# Shaping an antibody against a PRC-barrel protein

The starting design is an antibody Fv that sits across strands and loops of its target, a PRC-barrel domain-containing protein from Bacillota.

Target: MRLCELQEKEVINVCNCKCLGNVIDLEFDEKTGCIQALIVPGPCKLFGMFGHEFEFCIPWKCIVRIGPDIILVEIKEEDCRRKL

Starting design: VH: QVQLVQSGAEVKKPGASVKVSCKASGYTLTYYPINWVRQAPGQGLEWMGWILASADYANYAQKVQGRVTMTADTSTSTAYMDLRSLRSDDTAVYYCARAEDKEQLQSLAVWGQGTTVTVSS VL: DIVMTQTPLSLSVTPGQPASISCKSSQSLLDVDGSNYLYWYLQKPGQPPQLLIYKGSNRFSGVPDRFSGSGSGTDFTLKISRVEAEDVGIYYCMQNFDEPATFGQGTKVEIK

In silico complex, binder last:
């Protein structure tokens, strides 16, 4: 699977059936090459003029399923927010 | 427009199983979770869980965990709810429901007509 | 589980008069995205539920403007400005902030 294919998928939290948006970046361990987390942008402020207040950093282990159009994750959203 | 059409009424004995179908038309089944909600006679509504066919993943309410299996057949655009080890308090109308819009997945906007399941000895 | 409490459980209303239904949740339904994950349904006799209001205050497509939702956090209200004969049925609030999704007990609205 190529990164662009992963980025086309929408992330859904199974705990509340909420669409968090699309993957925009990855974190990986540069020593091993293993993917550590998915990065999903938080809500935009004022049409994007002020950027994002936070992003979701979703550990790879929290992925429940990767489907054709959707990535299902099981997270407590407040634990995955990272202030920008 | 999107319609959900359910299988017909069923009468079962305690200890049996029932499998209710929910056929979607006017869209592909795959993107939207199909939720199942039941209503005992004279009672309120109880959410049972959902199935997302595109991911082959179901999430169940704790109260029915272990007795229910939700499946889907994307080739026929049909979702199924299989409830096992039936008890008299499982007598209810069973509904399937989904959102109309992917940005509002939590709103159950489209409902099937309901399937009456009667469990009596 | 989030408990949803409706009051009153029954209303008898003269046609053309207003009606108001309260729904309270055991915890806040307001998310960091600014939305309240609170929904109102009407179940007419012999029919499945139909969505009236989504995310606390937004009327669903085709719902008459005599229906309005308000409130935030834990306290929500559905108002019908002038009750008509077709509005008879049982009204439910539902939260889908966190699973399991849960419904209020229902409020039966009748014409007297």
């Amino acid at each position: 699977m190529r990164l662009c294919e992963l980025q086309e998928k929408e992330v859904i939290n199974v705990c509340n059936c909420k669409c968090l948006g699309n993957v925009i970046d990855l974190e990986f361990d540069e020593k091993t090459g293993c993917i550590q987390a998915l990065i999903v942008p938080g809500p935009c402020k004022l049409f994007g003029m002020f950027g994002h207040e936070f992003e979701f950093c979703i550990p790879w282990k929290c992925i429940v399923r990767i489907g054709p159009d959707i990535i299902l994750v099981e997270i407590k959203e407040e634990d995955c927010r990272r202030k920008l | 427009q999107v319609q959900l059409v359910q299988s017909g009424a069923e009468v079962k004995k305690p200890g049996a199983s029932v499998k209710v179908s929910c056929k979607a038309s006017g869209y592909t089944l795959t993107y939207y979770p199909i939720n199942w909600v039941r209503q005992a006679p004279g009672q309120g509504l109880e959410w049972m869980g959902w199935i997302l066919a595109s991911a082959d993943y179901a999430n169940y309410a704790q109260k029915v965990q272990g007795r229910v299996t939700m499946t889907a057949d994307t080739s026929t655009s049909t979702a199924y709810m299989d409830l096992r080890s039936l008890r008299s308090d499982d007598t209810a109308v069973y509904y399937c429901a989904r959102a109309e819009d992917k940005e509002q997945l939590q709103s159950l906007a489209v409902w099937g007509q309901g399937t009456t399941v009667t469990v009596s000895s | 589980d989030i408990v949803m409490t409706q009051t009153p459980l029954s209303l008898s209303v003269t046609p053309g008069q207003p009606a108001s239904i309260s729904c309270k949740s055991s915890q806040s339904l307001l998310d960091v995205d600014g939305s309240n994950y609170l929904y109102w349904y009407l179940q007419k006799p012999g029919q499945p539920p139909q969505l009236l209001i989504y995310k606390g205050s937004n009327r669903f497509s085709g719902v008459p403007d005599r229906f309005s939702g308000s409130g935030s956090g834990t306290d929500f209200t559905l108002k019908i400005s002038r009750v008509e004969a077709e509005d008879v049925g049982i009204y439910y609030c539902m939260q889908n902030f966190d699973e399991p999704a849960t419904f209020g007990q229902g409020t039966k609205v009748e014409i007297k």

Every structure here is computer-generated, and every effect on binding is predicted from those structures, not measured. Binder residues carry H: or L: for the heavy or light chain, numbered sequentially along each; target residues have no prefix.

In CDR-H2, H:W50, H:L52 and H:Y57 cover a hydrophobic patch formed by V14, C17, V64, I70 and L72. CDR-H3 reaches E10, I12 and N16 through K18. The light chain brings aspartates to K18 and a backbone hydrogen bond to C15. Each mutant is compared with its parent, the best design so far.

## 1. H:L105Y and L:D33I

What happens when H:L105Y accompanies L:D33I? The pair is predicted to impair binding. In the parent, H:L105 rests against I12 and L:D33 forms a salt bridge with K18. Isoleucine cannot keep that bridge, and tyrosine may crowd I12, but the mutant cannot be placed reliably enough to tell.

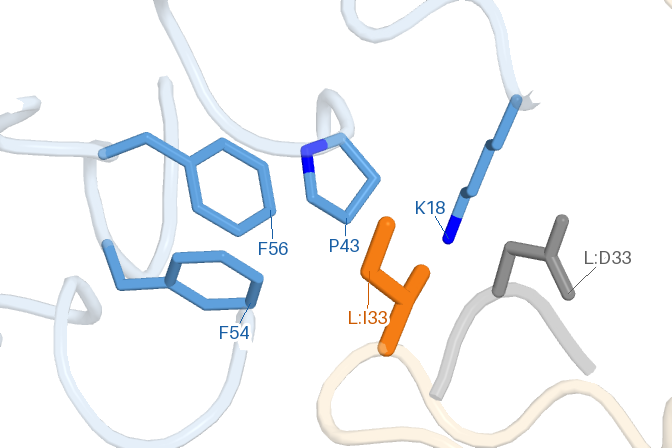
L:D33I near K18, P43 and F54, with the old side chain gray, the new one orange and target residues blue. These views use one predicted model apiece and draw its polar contacts as dashes; a bond that most other predictions lack is treated as absent in the text.

## 2. H:K102R and H:Q106F

How does CDR-H3 take H:K102R with H:Q106F? The modelled interface deteriorates, leaving no dependable pose. Arginine retains the charge that pairs H:K102 with E10, whereas phenylalanine cannot reproduce the hydrogen bond from H:Q106 to the N16 backbone. Chemistry casts more suspicion on the latter, though this pair cannot separate them.

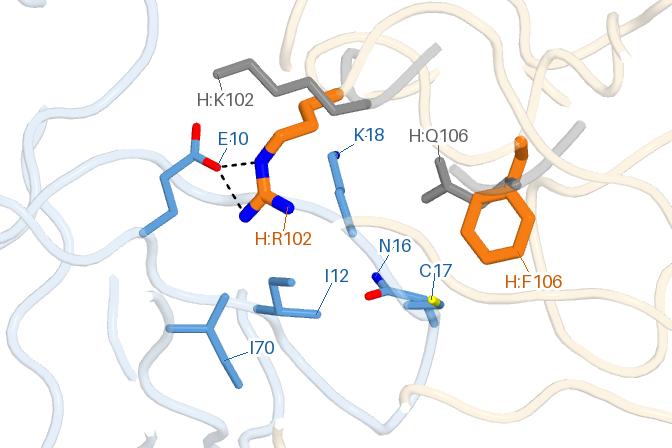
H:Q106F and H:K102R with E10, N16, C17 and K18.

## 3. H:Y31F and H:Y57V

What follows from replacing two tyrosines, through H:Y31F and H:Y57V? Predicted binding is impaired, and the mutant's placement is uncertain. Phenylalanine lacks the hydroxyl for H:Y31's hydrogen bond to E10, and valine is probably too short to span V14, V64 and L72 as H:Y57 does.

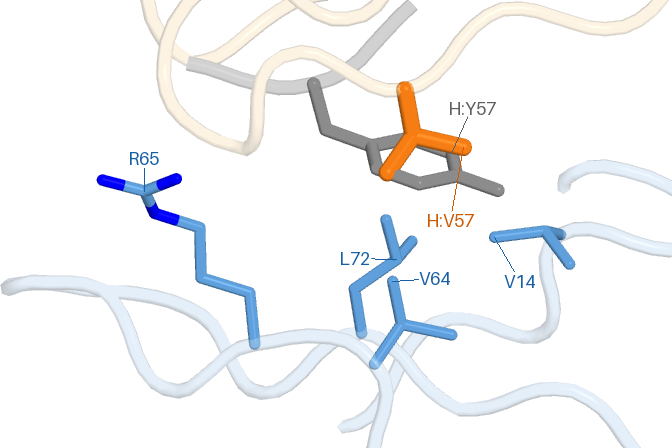
H:Y57V beside V14, V64, R65 and L72.

## 4. H:A55Q and H:Y57M

How does CDR-H2 respond to H:A55Q and H:Y57M? The modelled interface deteriorates sharply. H:A55 lies against L72 while its backbone hydrogen-bonds to R65, so glutamine may lack room. Methionine keeps H:57 hydrophobic but gives up the flat ring. Without a trustworthy pose, both explanations remain inferences.

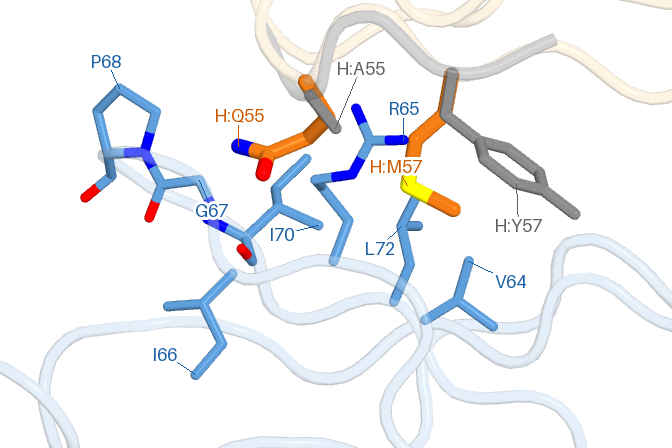
H:A55Q and H:Y57M, laid onto the parent's pose, near V64, R65, I70 and L72.

## 5. H:Y31R and L:V32A

What about H:Y31R together with L:V32A? This combination is predicted to improve binding, and it becomes the parent. H:R31 gives up tyrosine's contacts with E10 and I70 without finding a steady partner, while L:A32 still meets F54 and R81. Elsewhere, H:Q106 and L:E99 settle against N16. These contacts do not clearly explain the gain, and neither substitution can claim it alone.

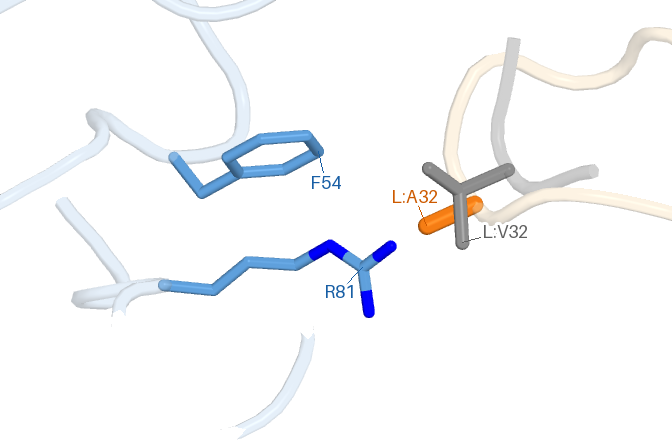
L:V32A beside F54 and R81.

## 6. H:Q106F

What does H:Q106F do by itself? It is predicted to impair binding severely. The ring still touches N16 and C17, but the hydrogen bond to the N16 backbone and the contact with K18 disappear. H:L105 also leaves I12, and L:E99 leaves N16. This site appears to need glutamine's polar amide.

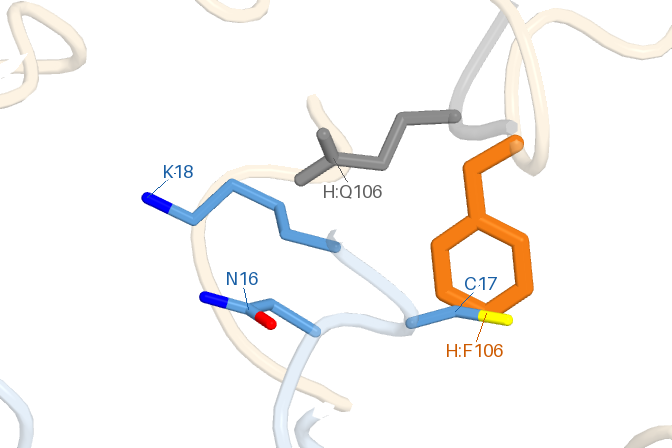
H:Q106F with N16, C17 and K18.

## 7. H:Y57S and H:K102S

Where do two serines, H:Y57S and H:K102S, take the design? The modelled interface deteriorates greatly, and no convincing pose emerges. Serine can neither cover V14, V64 and L72 like H:Y57 nor form H:K102's salt bridge with E10, so either loss could contribute.

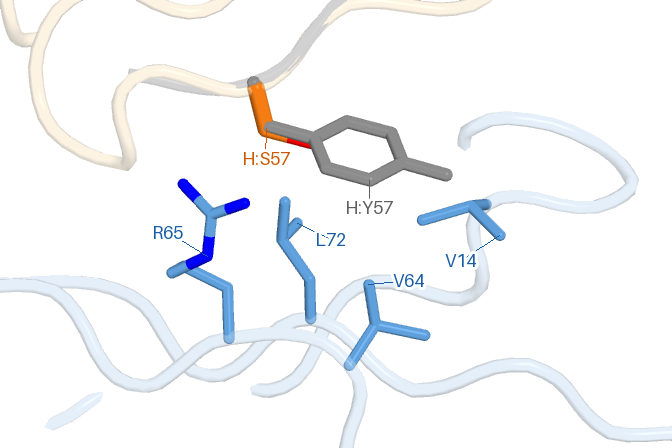
H:Y57S, laid onto the parent's pose, near V14, V64 and L72.

## 8. H:S54R and L:D31K

What if H:S54R and L:D31K add positive charge? They are predicted to impair binding heavily. H:S54 only skims G67, P68 and I70, whereas L:D31 bridges to both K18 and R81 in this parent. Lysine would plausibly repel those partners, and arginine might crowd the G67 loop, although the mutant's position is unresolved.

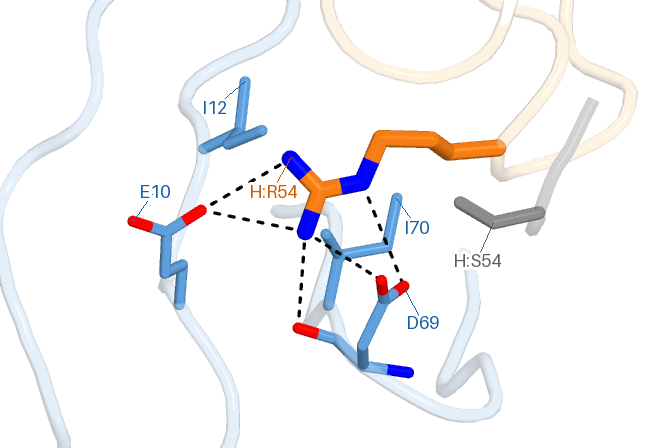
H:S54R near E10, I12, D69 and I70.

## 9. H:Y57W and L:N96D

How do H:Y57W and L:N96D fare? The modelled interface deteriorates. Tryptophan keeps tyrosine's contacts with V14, V64 and L72, and L:96 still only brushes N16. The visible loss is at H:Q106, which lets go of N16 and K18. Either substitution might cause that shift indirectly.

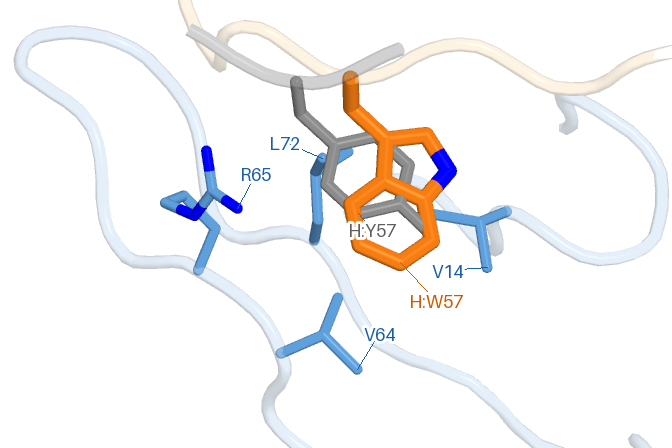
H:Y57W among V14, V64, R65 and L72.

## 10. L:D33G

What comes of removing a side chain with L:D33G? Predicted binding is impaired. Aspartate pairs with K18 and lies against P43; glycine merely grazes P43. Nearby L:D31 also loses its bridge to R81, suggesting that L:D33 both supplies charge and helps position CDR-L1.

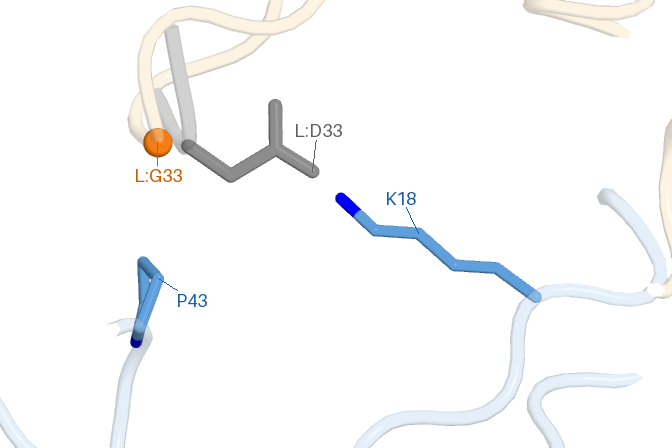
L:D33G beside K18 and P43.

## 11. H:K102I

What is the effect of trading charge for a hydrocarbon in H:K102I? Predicted binding is essentially unchanged, and the parent stays. Isoleucine still touches E10 but cannot form lysine's salt bridge. H:R31 now pairs with E10 instead, which may compensate.

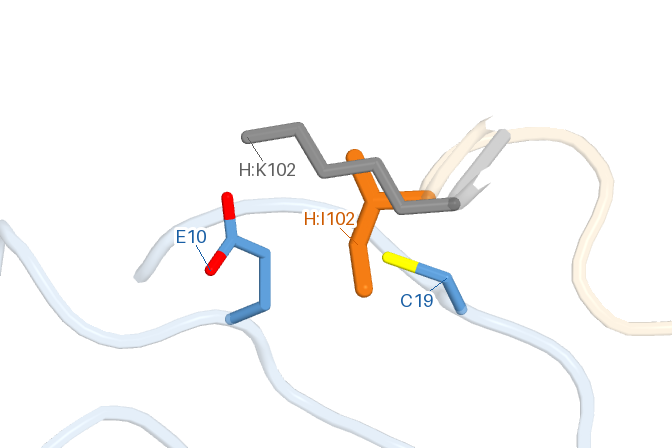
H:K102I with E10 and C19.

## 12. L:D31S and L:E99I

What happens when L:D31S and L:E99I remove two acids? The modelled interface deteriorates. Serine loses the bridges to K18 and R81. Isoleucine only brushes V14 and C15, without L:E99's backbone hydrogen bond to C15, suggesting that even a backbone bond depends on the side chains around it. The heavy chain also loses H:N59's bond to V14 and H:L105's contact with I12.

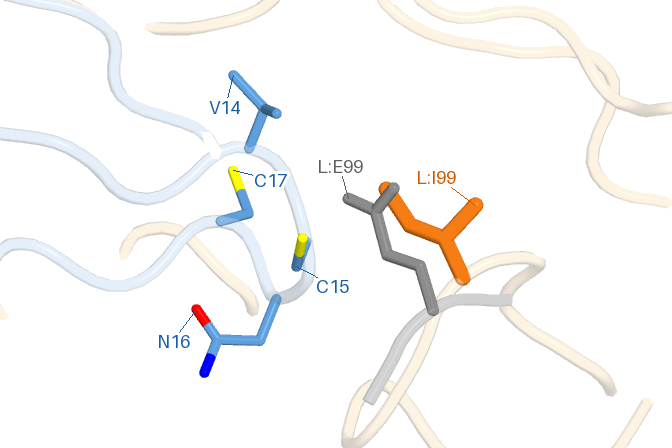
L:E99I near V14, C15, N16 and C17.

## 13. L:D31R

How does a lone charge reversal, L:D31R, play out? It is predicted to impair binding drastically, with no reliable placement. The parent's aspartate sits near the like-charged E77, but also pairs with K18 and R81. Those positive neighbours apparently matter more, and arginine would be expected to repel them.

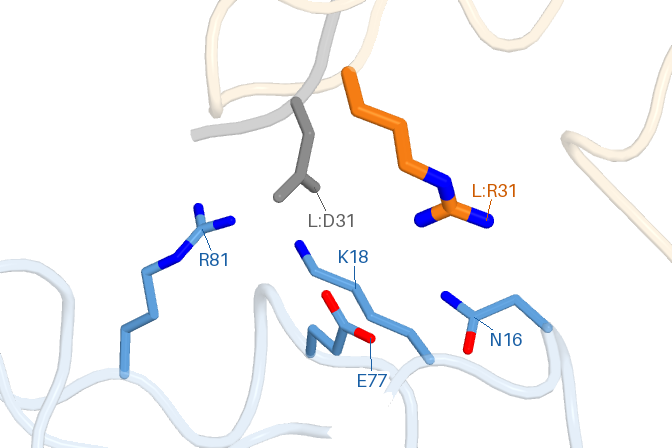
L:D31R among N16, K18, E77 and R81.

## 14. H:L105Y and L:D31A

And if H:L105Y is combined with L:D31A? The modelled interface deteriorates markedly, and the pose is uncertain. Alanine cannot bridge to K18 or R81, while tyrosine may fit against I12 less well than leucine. Both mutants containing H:L105Y also lose an aspartate, so its own effect is unknown.

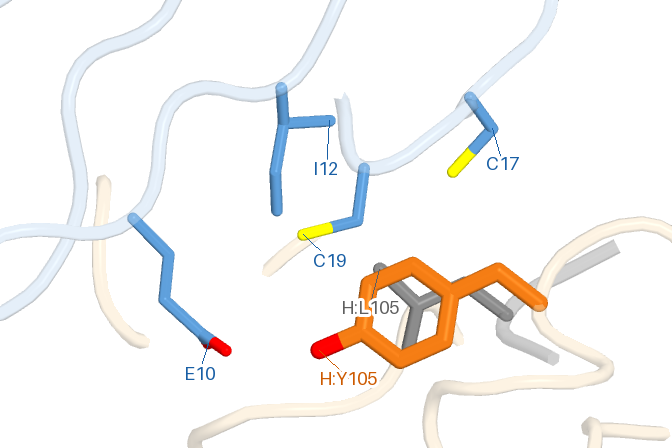
H:L105Y near E10, I12, C17 and C19.

## 15. H:L52F and L:E99N

What do H:L52F and L:E99N bring? The modelled interface improves, and both substitutions pass into the new parent. Where leucine meets only I70, phenylalanine reaches I12, C17, I70 and L72. L:N99 keeps the backbone bond to C15 and adds a hydrogen bond to the V14 backbone, which H:N59 releases. H:S54 also gains a hydrogen bond to D69. Fuller hydrophobic coverage, the rearranged hydrogen bonds or both may be responsible.

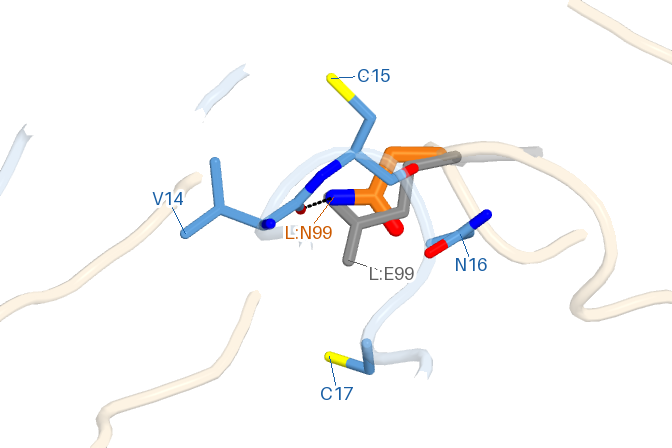
L:E99N beside V14, C15, N16 and C17.

## 16. L:A32I

What does extra bulk from L:A32I do? The modelled interface holds about level, so alanine stays. Isoleucine lies against F54 and R81, where the parent's alanine only skims R81. Added contact at this spot seems to count for little.

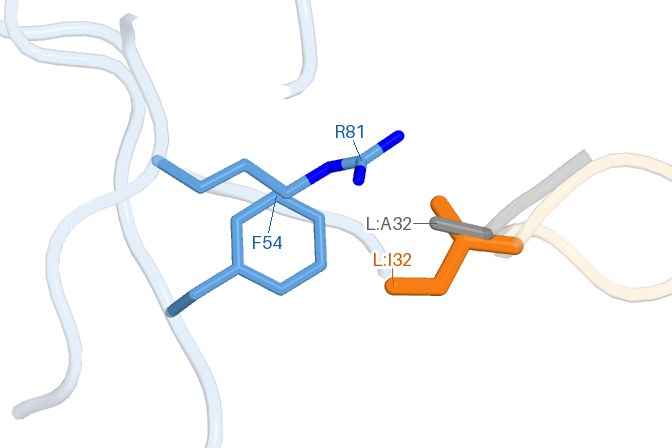
L:A32I with F54 and R81.

## 17. H:K102R

How does H:K102R behave alone? It is predicted to improve binding and is carried forward. Arginine keeps lysine's salt bridge with E10, while H:F52 loses touch with L72, so the contacts do not explain the gain. The broader guanidinium group may pair better with the carboxylate. With mutant 6, this points to H:Q106F as the likely liability in mutant 2.

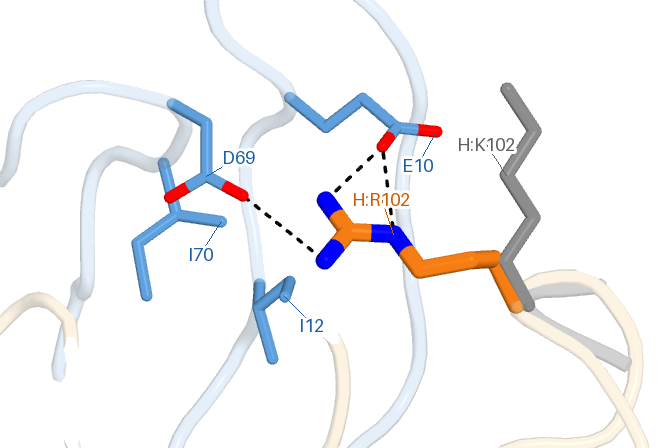
H:K102R near E10, I12, D69 and I70.

## The resulting design and what the target favors

The best design carries H:Y31R, H:L52F, H:K102R, L:V32A and L:E99N. Together they are predicted to improve binding greatly over the start, with moderate confidence in the modelled interface. In this model, H:R31 forms a salt bridge with D69.

Final design: VH: QVQLVQSGAEVKKPGASVKVSCKASGYTLTRYPINWVRQAPGQGLEWMGWIFASADYANYAQKVQGRVTMTADTSTSTAYMDLRSLRSDDTAVYYCARAEDREQLQSLAVWGQGTTVTVSS VL: DIVMTQTPLSLSVTPGQPASISCKSSQSLLDADGSNYLYWYLQKPGQPPQLLIYKGSNRFSGVPDRFSGSGSGTDFTLKISRVEAEDVGIYYCMQNFDNPATFGQGTKVEIK

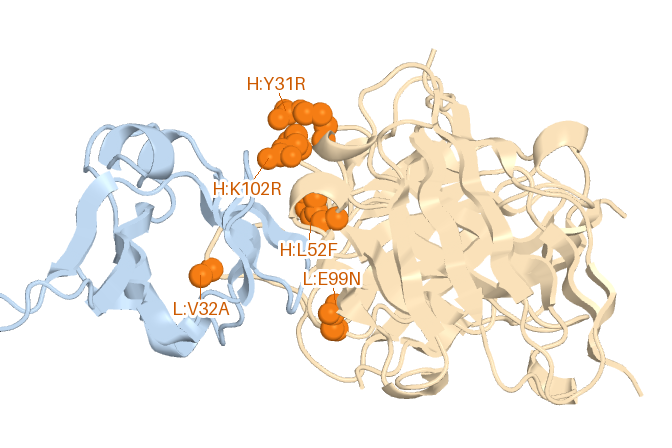
The whole final complex, with the target pale blue, the binder pale orange and side chains that differ from the start as orange spheres.

The predictions favor aromatic cover for the hydrophobic patch: H:W50 on V14 and C17, H:F52 on I12 and I70, and H:Y57 on V14, V64 and L72, supported by small H:A55 and aliphatic H:L105. Every mutant replacing H:Y57 fares worse, though each also carries another substitution. Along the backbone from V14 to N16, the favored side chains are amides, H:Q106 and L:N99.

Around this core, the predictions favor complementary charge: aspartates at L:31 and L:33 facing K18, the former also reaching R81, and arginine at H:102 facing E10. L:32 accepts either alanine or isoleucine. The clearest things to avoid are positive charge at L:31, phenylalanine at H:106 and loss of the aspartate at L:33.